Engineering a nanobody against Stackebrandtia immunity protein 51

The target was immunity protein 51 of a polymorphic toxin system from Stackebrandtia, or possibly one domain of it. Its site combined an acidic C-terminal tail with neighbouring helices, loops and a strand.

Target sequence: MTDTSQNKGFTHVKMVTGGHGSSIILSAGGPADAHLAGVFAEFGLEGSGYDWQSAVAGRLALDGTGVPDGVAFDSEAGMFCAYGSDTSGLLRIGAVVEGRLADAESLRAALTEVREKDLWAD

Starting nanobody: QVQLVEYGGGSVQAGGYLRLSCVASGSTISVYNNGWYRQAPGKERELVASIRRSGRTNYADSVKGRFTISRDNAKNTVYLQMNSLKPEDTAVYYCAAVSVTSNYYTYWGQGTQVTVSS

The two are predicted to dock like this:
């Protein structure tokens, strides 16, 4: 199920594969997302891993989709984490994260949806 | 899984107050993001207030400064204190518990009527 061509599109997100599945991770509050701190602050957020999980949920809602089957979250303050056995679904989550990293307006739109629909991770 | 029952609704004059309670059973309320929603006749159900697993709160603009959400984990209960009530607050109020560890799922209470008279 792994599609290495989609994996090549990640600049900052990391995919870690183990014996029982894979994880998509982003270290929160570091160099990769520092330029977005102001966007998170507009919503009273620190840009934690939980806040990134919220942003993912918001973007999925805007897309009219849900969290892929076989994917769950294991985020914490310093790290966004999605994990599971659905490699294709995890690659889609990774792309969602990368899209918000690349586009502050898109992140703002995702967080606006979170606020509207109360999709907060924590 | 979790079952939610709302209490404390009723009729009150404008300017009055009510306190709603949402008692949870079957699961620990604090593992969910919790919220109060309301639905007036002919309108969509709308978020009134939420309290996250972290304890952070959020409020609809129409109720800020008047309503307060809180949670007592020992009693497995979420509260909504409603002050300075207005006729436009008239609605059925629903308690919600939202699971957020995978695809989001919302558990709803059955609702309690709040009626605010002029």
């Amino acid at each position: 199920m792994t599609d290495t061509s989609q994996n090549k599109g990640f600049t900052h997100v990391k995919m870690v594969t183990g014996g029982h599945g894979s994880s998509i991770i982003l270290s929160a509050g570091g160099p990769a997302d520092a330029h977005l701190a102001g966007v998170f602050a507009e919503f009273g957020l620190e840009g934690s891993g939980y806040d990134w999980q919220s942003a993912v949920a918001g973007r999925l809602a805007l897309d009219g989709t849900g969290v892929p089957d076989g994917v769950a979250f294991d985020s914490e303050a310093g790290m966004f984490c999605a994990y599971g056995s659905d490699t294709s679904g995890l690659l889609r989550i990774g792309a969602v994260v990368e899209g918000r990293l690349a586009d502050a307006e898109s992140l703002r739109a995702a967080l606006t949806e979170v606020r509207e629909k109360d999709l907060w991770a924590d | 899984q979790v079952q939610l029952v709302e209490y404390g609704g009723g009729s009150v004059q404008a300017g009055g107050y009510l306190r709603l309670s949402c008692v949870a059973s079957g699961s620990t309320i604090s593992v969910y993001n919790n919220g109060w929603y309301r639905q007036a006749p002919g309108k969509e159900r709308e978020l009134v207030a939420s309290i996250r697993r972290s304890g952070r709160t959020n409020y609809a603009d129409s109720v800020k400064g008047r309503f307060t959400i809180s949670r007592d984990n020992a009693k497995n209960t979420v509260y909504l204190q409603m002050n300075s009530l207005k006729p436009e607050d008239t609605a059925v109020y629903y308690c919600a518990a939202v699971s957020v560890t995978s695809n989001y799922y919302t558990y709803w209470g059955q609702g309690t009527q709040v009626t605010v008279s002029s």

Numbering is sequential along each chain and follows no antibody scheme. All structures and effects on binding described here were computed, not measured.

The starting binder met the target's tail, D118 to D122, mainly through N33 in CDR1, framework residue L47, and S50, R52, R53 and S54 in CDR2. Its CDR3, from V100 to Y104, reached target Q53, A57, V67, A72 and F73, as well as L119 and A121 in the tail. Each trial was made from, and compared with, the best design so far, called the parent sequence.

Trial 1. N58S shortened a CDR2 residue that grazed target D118, and S99D placed an acid at a CDR3 position with no stable contact. The pair was predicted to be beneficial and entered the parent sequence. Neither new residue held the target, but the binder shifted: N33 and Y37 hydrogen-bonded to the backbone of target D118 and K117, respectively, V100 met target L119, and S54 released target D122. The benefit was probably indirect and could not be assigned to either edit.

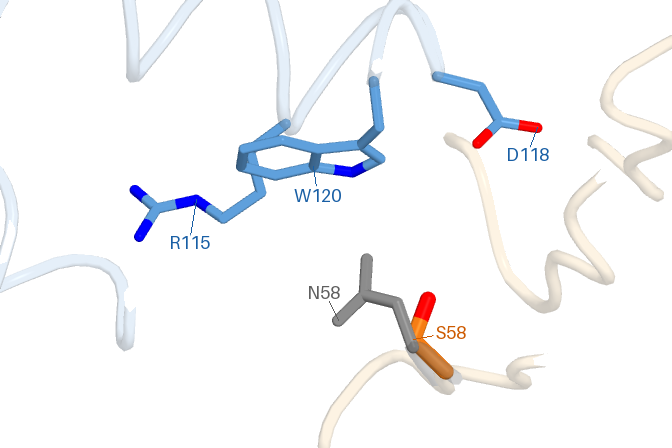
N58S is shown with target R115, D118 and W120, with the old side chain gray, the new one orange and target residues blue. Throughout, dashed lines are the polar contacts of just the one model drawn; the text goes by what most predictions agree on, which may be fewer bonds.

Trial 2. S102T added a methyl group to a CDR3 serine that brushed target V67 and F73. The edit was predicted to be neutral and was not kept. Threonine made no lasting contact, suggesting that the serine's light contacts had contributed little.

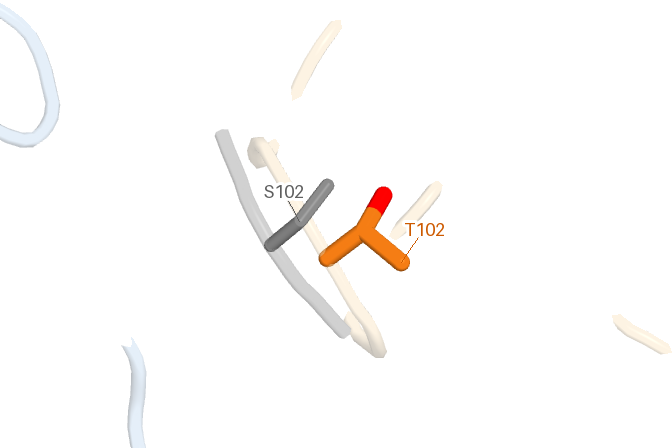
S102T is shown, with no target residue near enough to draw.

Trial 3. S50T altered the serine hydrogen-bonded to target D118, while R56Q replaced a CDR2 arginine without a stable partner. The variant came out behind in the prediction and was dropped. T50 rested against D118 without the hydrogen bond, and binder L47 lost its contact there. The added methyl may have crowded the aspartate, although R56Q could also have contributed.

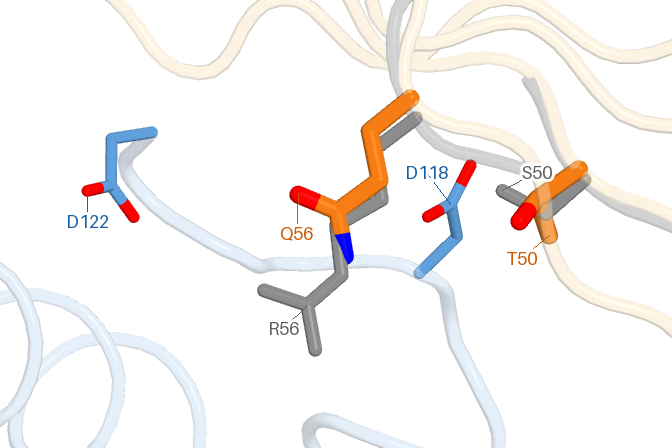
S50T and R56Q are shown with target D118 and D122.

Trial 4. T28D introduced a negative charge at a CDR1 position that did not engage the target. It came out level in the prediction, so the parent sequence stood. The aspartate found no partner either, which probably explained the indifference.

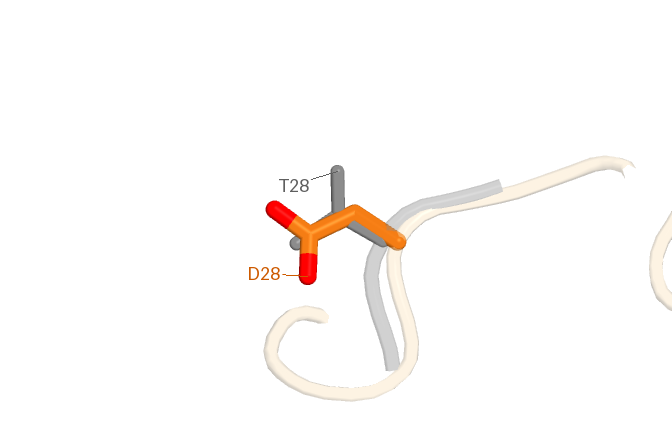
T28D is shown, with no target residue within drawing range.

Trial 5. S50R exchanged the small hydroxyl group bonded to target D118 for a long, positive side chain. This was predicted to be strongly deleterious and was discarded. R50 did form a salt bridge with D118, and hydrogen bonds appeared at binder S54, V100 and T101. However, binder N33 and L47 lost contacts with D118, and Y37 lost its bond to target K117. Charge pairing apparently could not compensate for the extra bulk.

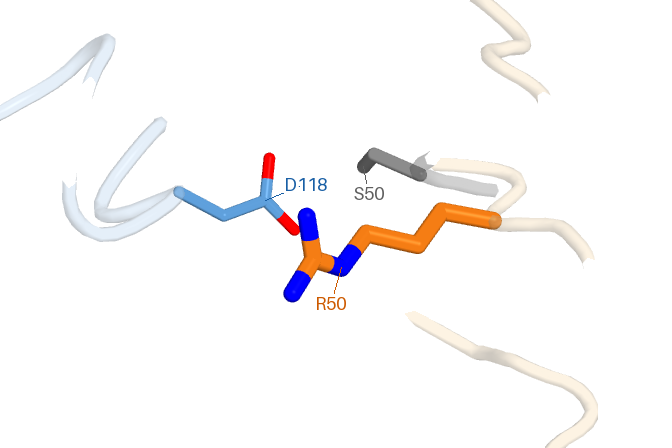
S50R is shown beside target D118.

Trial 6. R52K preserved the charge of a CDR2 residue lying against target W120. The prediction was neutral, and arginine stayed. Lysine kept that contact, reached target D122 and formed a salt bridge with target D118. Elsewhere, CDR3 gained hydrogen bonds while binder N33 and Y37 lost theirs to the tail, so gains and losses may have cancelled.

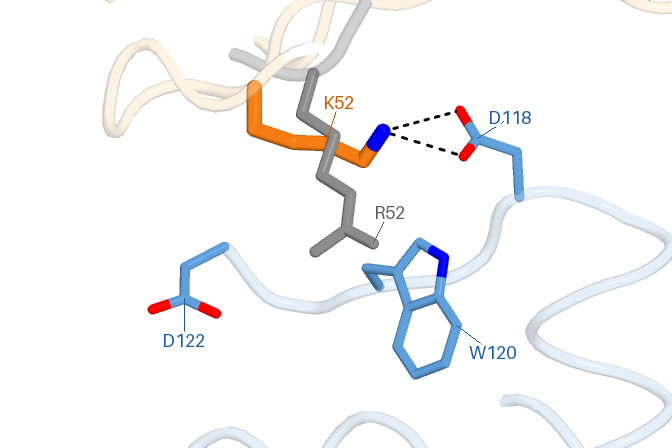
R52K is shown with target D118, W120 and D122.

Trial 7. T101D replaced a CDR3 threonine that had no persistent contact in the parent sequence. It came out ahead in the prediction and was carried forward. D101 hydrogen-bonded to target Q53, lay against target F73 and paired with its backbone. The binder shifted, bringing R53 and S54 onto target D122 while giving up the contacts gained in trial 1. A short carboxylate can accept a hydrogen bond from a glutamine amide, and this plausibly anchored CDR3 beside the strand.

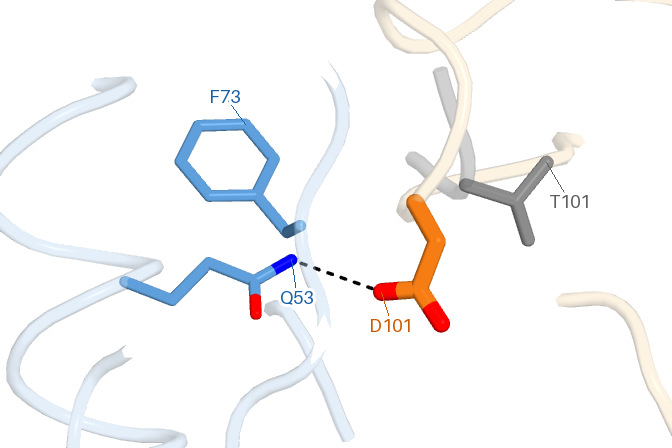
T101D is shown with target Q53 and F73.

Trial 8. R53I removed an arginine that bonded to the backbone of target A121 and touched D122. Y104T removed a tyrosine that lay against target A57 and L119 and bonded to the L119 backbone. Together they were predicted to be strongly deleterious, and neither was kept. Both replacements lost touch with the target, the pose moved, and binder D101 lost its bond to target Q53. The shorter side chains probably lacked the necessary reach, though their separate costs were unknown.

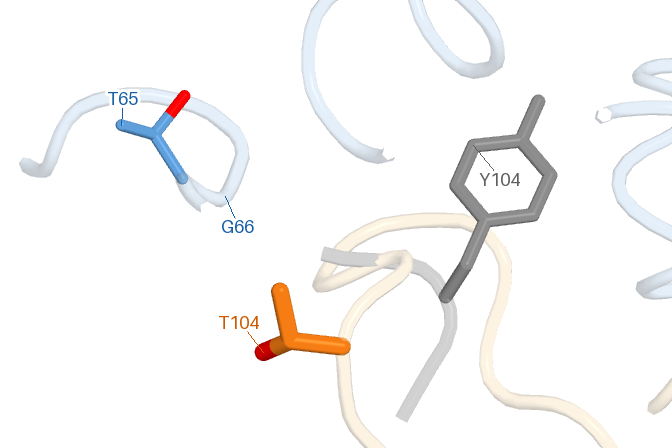
Y104T is shown with target T65 and G66, with the old binder superimposed on the new pose.

Trial 9. N33Q lengthened the amide bonded to the backbone of target W120, and S50I removed the hydroxyl bonded to target D118. The variant fell far behind in the prediction and was set aside. Q33 only skimmed the tail, while I50 met D118 without a hydrogen bond. Either the lost polar contacts or the placement of hydrocarbon against a carboxylate could have been responsible.

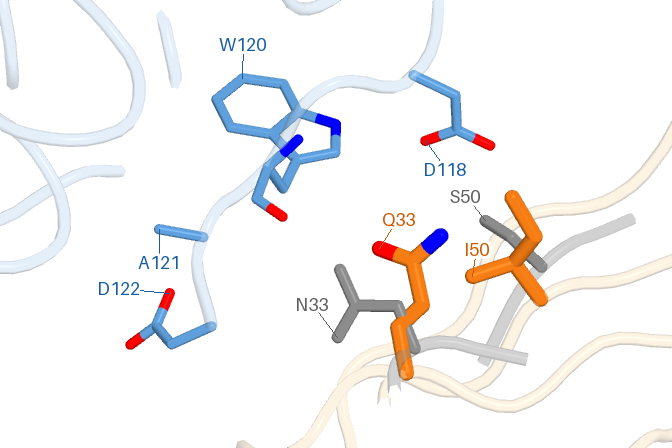
N33Q and S50I are shown with target D118, W120, A121 and D122.

Trial 10. D101Y put an aromatic ring in place of the aspartate that engaged target Q53 and F73. The predicted effect was strongly deleterious, and aspartate remained. Tyrosine retained only the backbone bond to F73, and binder R53 and S54 lost their packing against target D122. Although binder Y104 picked up a bond to Q53, this apparently could not replace what the aspartate side chain had supplied.

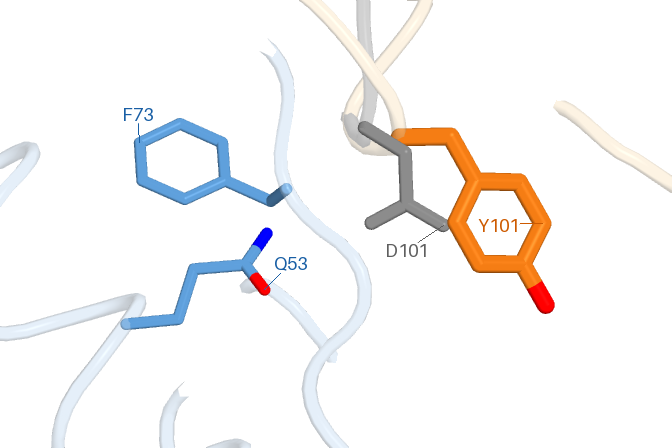
D101Y is shown with target Q53 and F73.

Trial 11. R52V shortened the arginine lying against target W120 and D122, while S54R enlarged a serine that touched D122 and bonded to its backbone. The pair came out far behind in the prediction and was dropped. Both positions kept their partners, with R54 now bonding through its own backbone, so the contacts did not explain the loss.

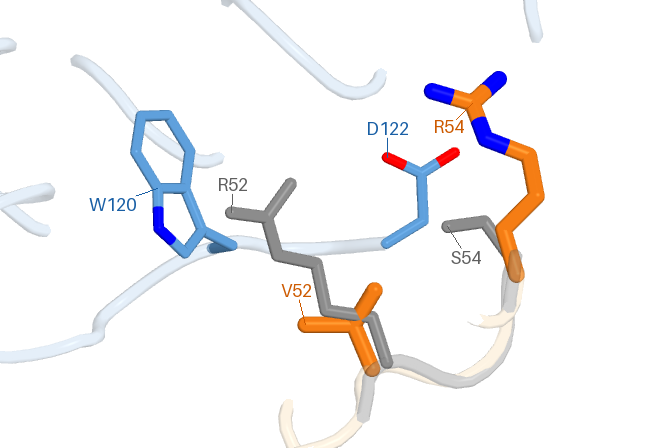
R52V and S54R are shown with target W120 and D122.

Trial 12. S50T again changed the serine bonded to target D118, this time alongside R53E, which reversed the charge of a residue contacting target A121 and D122. The combination was predicted to be strongly deleterious and was rejected. The complex could not be modelled reliably. Repulsion between glutamate and the acidic tail was a plausible cause, but its effect was not separated from that of S50T.

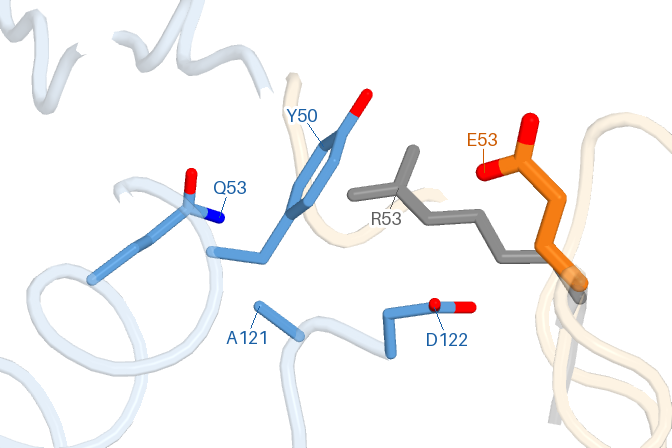
R53E is shown with target Y50, Q53, A121 and D122.

Trial 13. S58D added an acid where serine grazed target D118 and W120, and Y104V replaced the tyrosine spanning target A57 and L119. The prediction put the variant far behind, leaving the parent sequence unchanged. Valine kept the nonpolar contacts but lost the bond to the L119 backbone, and D58 found no partner. The pose shifted, loosening CDR2 from target D122. The missing tyrosine hydroxyl and the added charge near the tail were both possible causes.

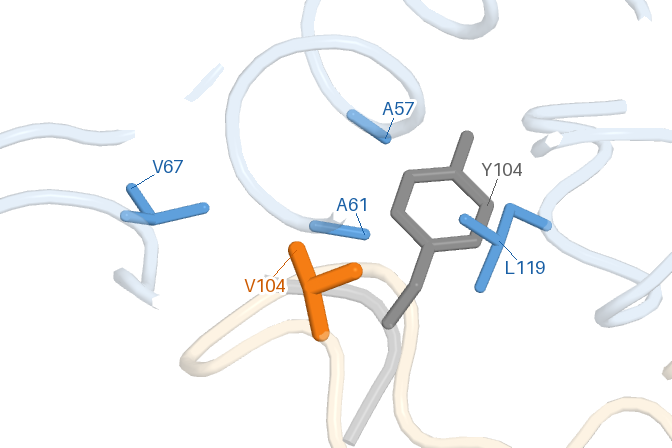
Y104V is shown with target A57, A61, V67 and L119, with the old binder superimposed on the new pose.

Trial 14. V100I enlarged a valine that touched target A121 and bonded through its backbone to target Q53. D101L replaced the aspartate at target Q53 and F73 with a nonpolar residue of similar shape. The edits were predicted to be strongly deleterious and were not retained. Both backbone bonds survived, but the other contacts at these positions vanished and CDR2 rearranged its bonds to the tail. Losing the carboxylate probably mattered, as in trial 10, though V100I may have added to the cost.

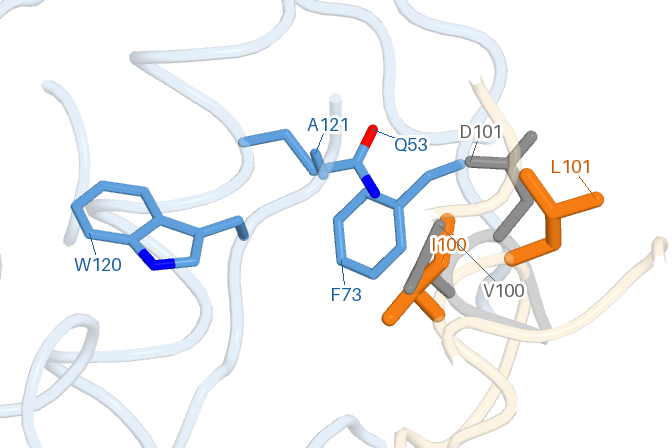
V100I and D101L are shown with target Q53, F73, W120 and A121.

Trial 15. S54H and S58F substituted rings for two serines, the first bonded to the backbone of target D122 and the second lightly touching target D118 and W120. This variant came out behind in the prediction and was discarded. H54 reached target Y50 and hydrogen-bonded to D122, but F58 made no stable contact and binder R53 slipped off D122. Either ring may have been too bulky for its place in CDR2.

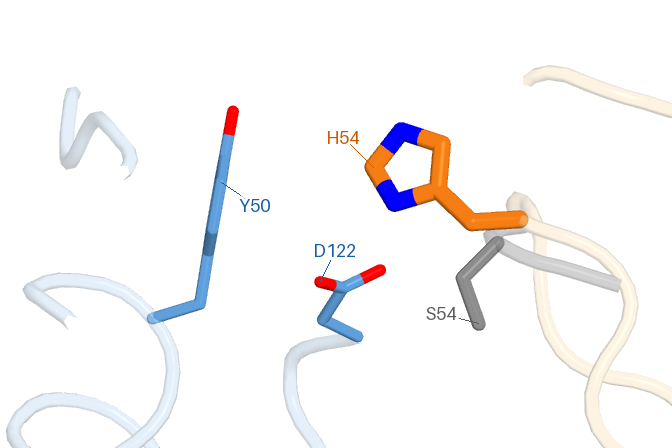
S54H is shown with target Y50 and D122.

Trial 16. T28S trimmed a CDR1 residue with no target partner, and N33Y replaced the asparagine bonded to the backbone of target W120. The pair was predicted to be beneficial and joined the parent sequence. Y33 lay against target D118 and hydrogen-bonded to it, taking over from binder L47 and S50. At target D122, binder R52 gained a salt bridge, and R53 and S54 formed new hydrogen bonds. Because S28 remained unengaged, the tyrosine's longer reach was the likelier explanation, although N33Y was never tested alone.

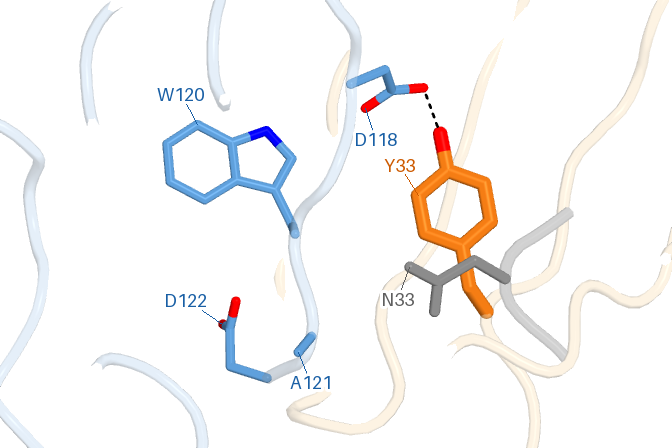
N33Y is shown with target D118, W120, A121 and D122.

Trial 17. S54F replaced the serine that now touched target D122 and hydrogen-bonded to its side chain. The edit was predicted to be deleterious, so serine stayed. Phenylalanine contacted target Y50 and D122 but could bond only through its backbone. A small polar group seemed to suit this acidic spot better than added nonpolar surface.

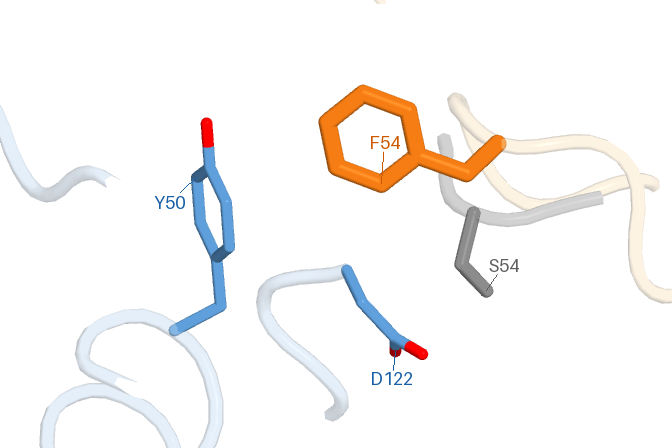
S54F is shown with target Y50 and D122.

Trial 18. S102H enlarged a CDR3 serine that had no lasting contact. The variant came out even in the prediction and was not adopted. Histidine reached target A72, but the position appeared to be peripheral, as it had with threonine.

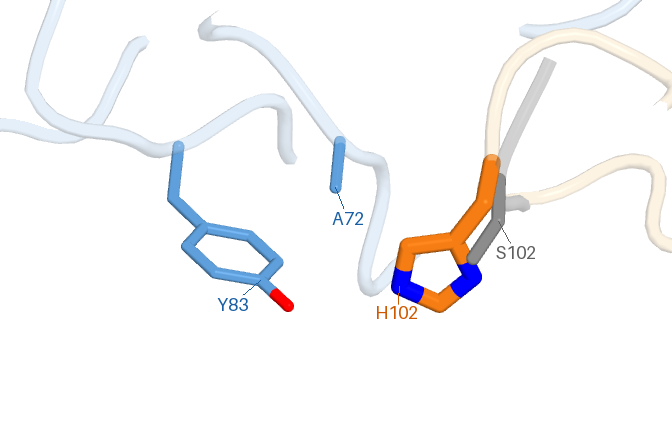
S102H is shown with target A72 and Y83.

Trial 19. D101F replaced the aspartate engaging target Q53 and F73, and Y104M replaced the tyrosine at target A57 and L119. The pair fell far behind in the prediction and was dropped. No dependable model of the complex emerged, so the new contacts were unknown. Removing hydrogen-bonding groups from both positions may have left CDR3 unanchored.

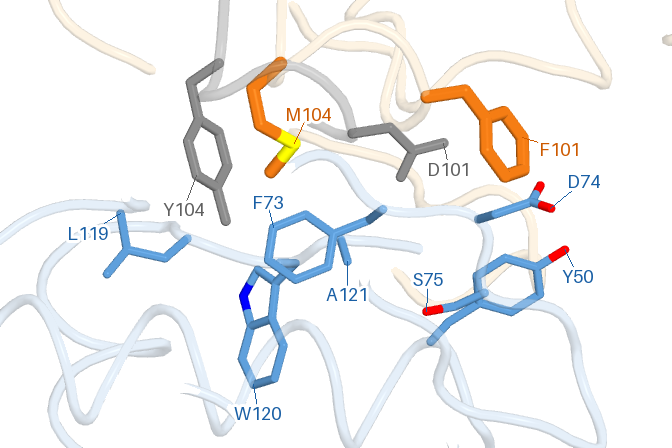
D101F and Y104M are shown with target Y50, F73, D74, S75, L119, W120 and A121.

The best design was that of trial 16, carrying T28S, N33Y, N58S, S99D and T101D. It came out far ahead of the starting nanobody in the prediction, and its interface was modelled with confidence.

Final sequence: QVQLVEYGGGSVQAGGYLRLSCVASGSSISVYYNGWYRQAPGKERELVASIRRSGRTSYADSVKGRFTISRDNAKNTVYLQMNSLKPEDTAVYYCAAVDVDSNYYTYWGQGTQVTVSS

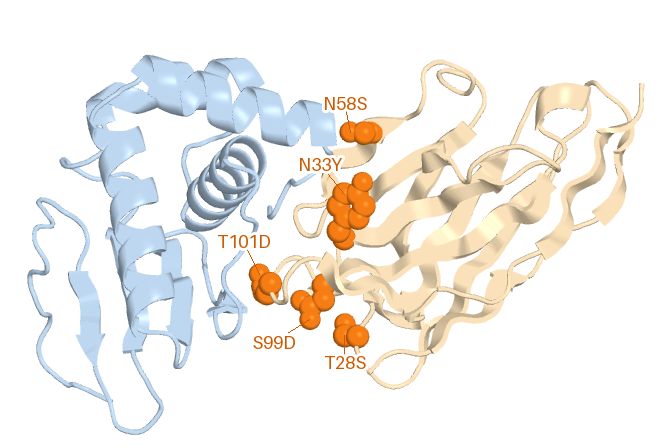
The final complex is shown with the target pale blue, the binder pale orange and side chains that differ from the start as orange spheres.

The predictions favored a binder that surrounded the acidic tail with hydrogen-bond donors and well-placed positive charge. Binder Y33 held target D118, while R52, R53 and S54 gathered around target W120 to D122, and R56 bonded to the backbone of target F43 and G44. Lysine was tolerated at binder position 52. Positions 50 and 54 did best as serine: every variant with a larger residue there came out behind, even when it added a salt bridge or an aromatic contact.

In CDR3, the clearest predicted preference was for aspartate at 101, facing target Q53 and F73, next to V100 against target A121. Tyrosine at 104 appeared to suit target A57 and L119 by combining a ring with a hydroxyl, although it was only replaced in paired edits. Positions 28 and 102 tolerated the substitutions tried. Overall, the predictions argued against bulk at 50 or 54 and hydrophobic residues at 101, and less certainly against removing R53 or Y104 or adding acids to CDR2 beside the tail.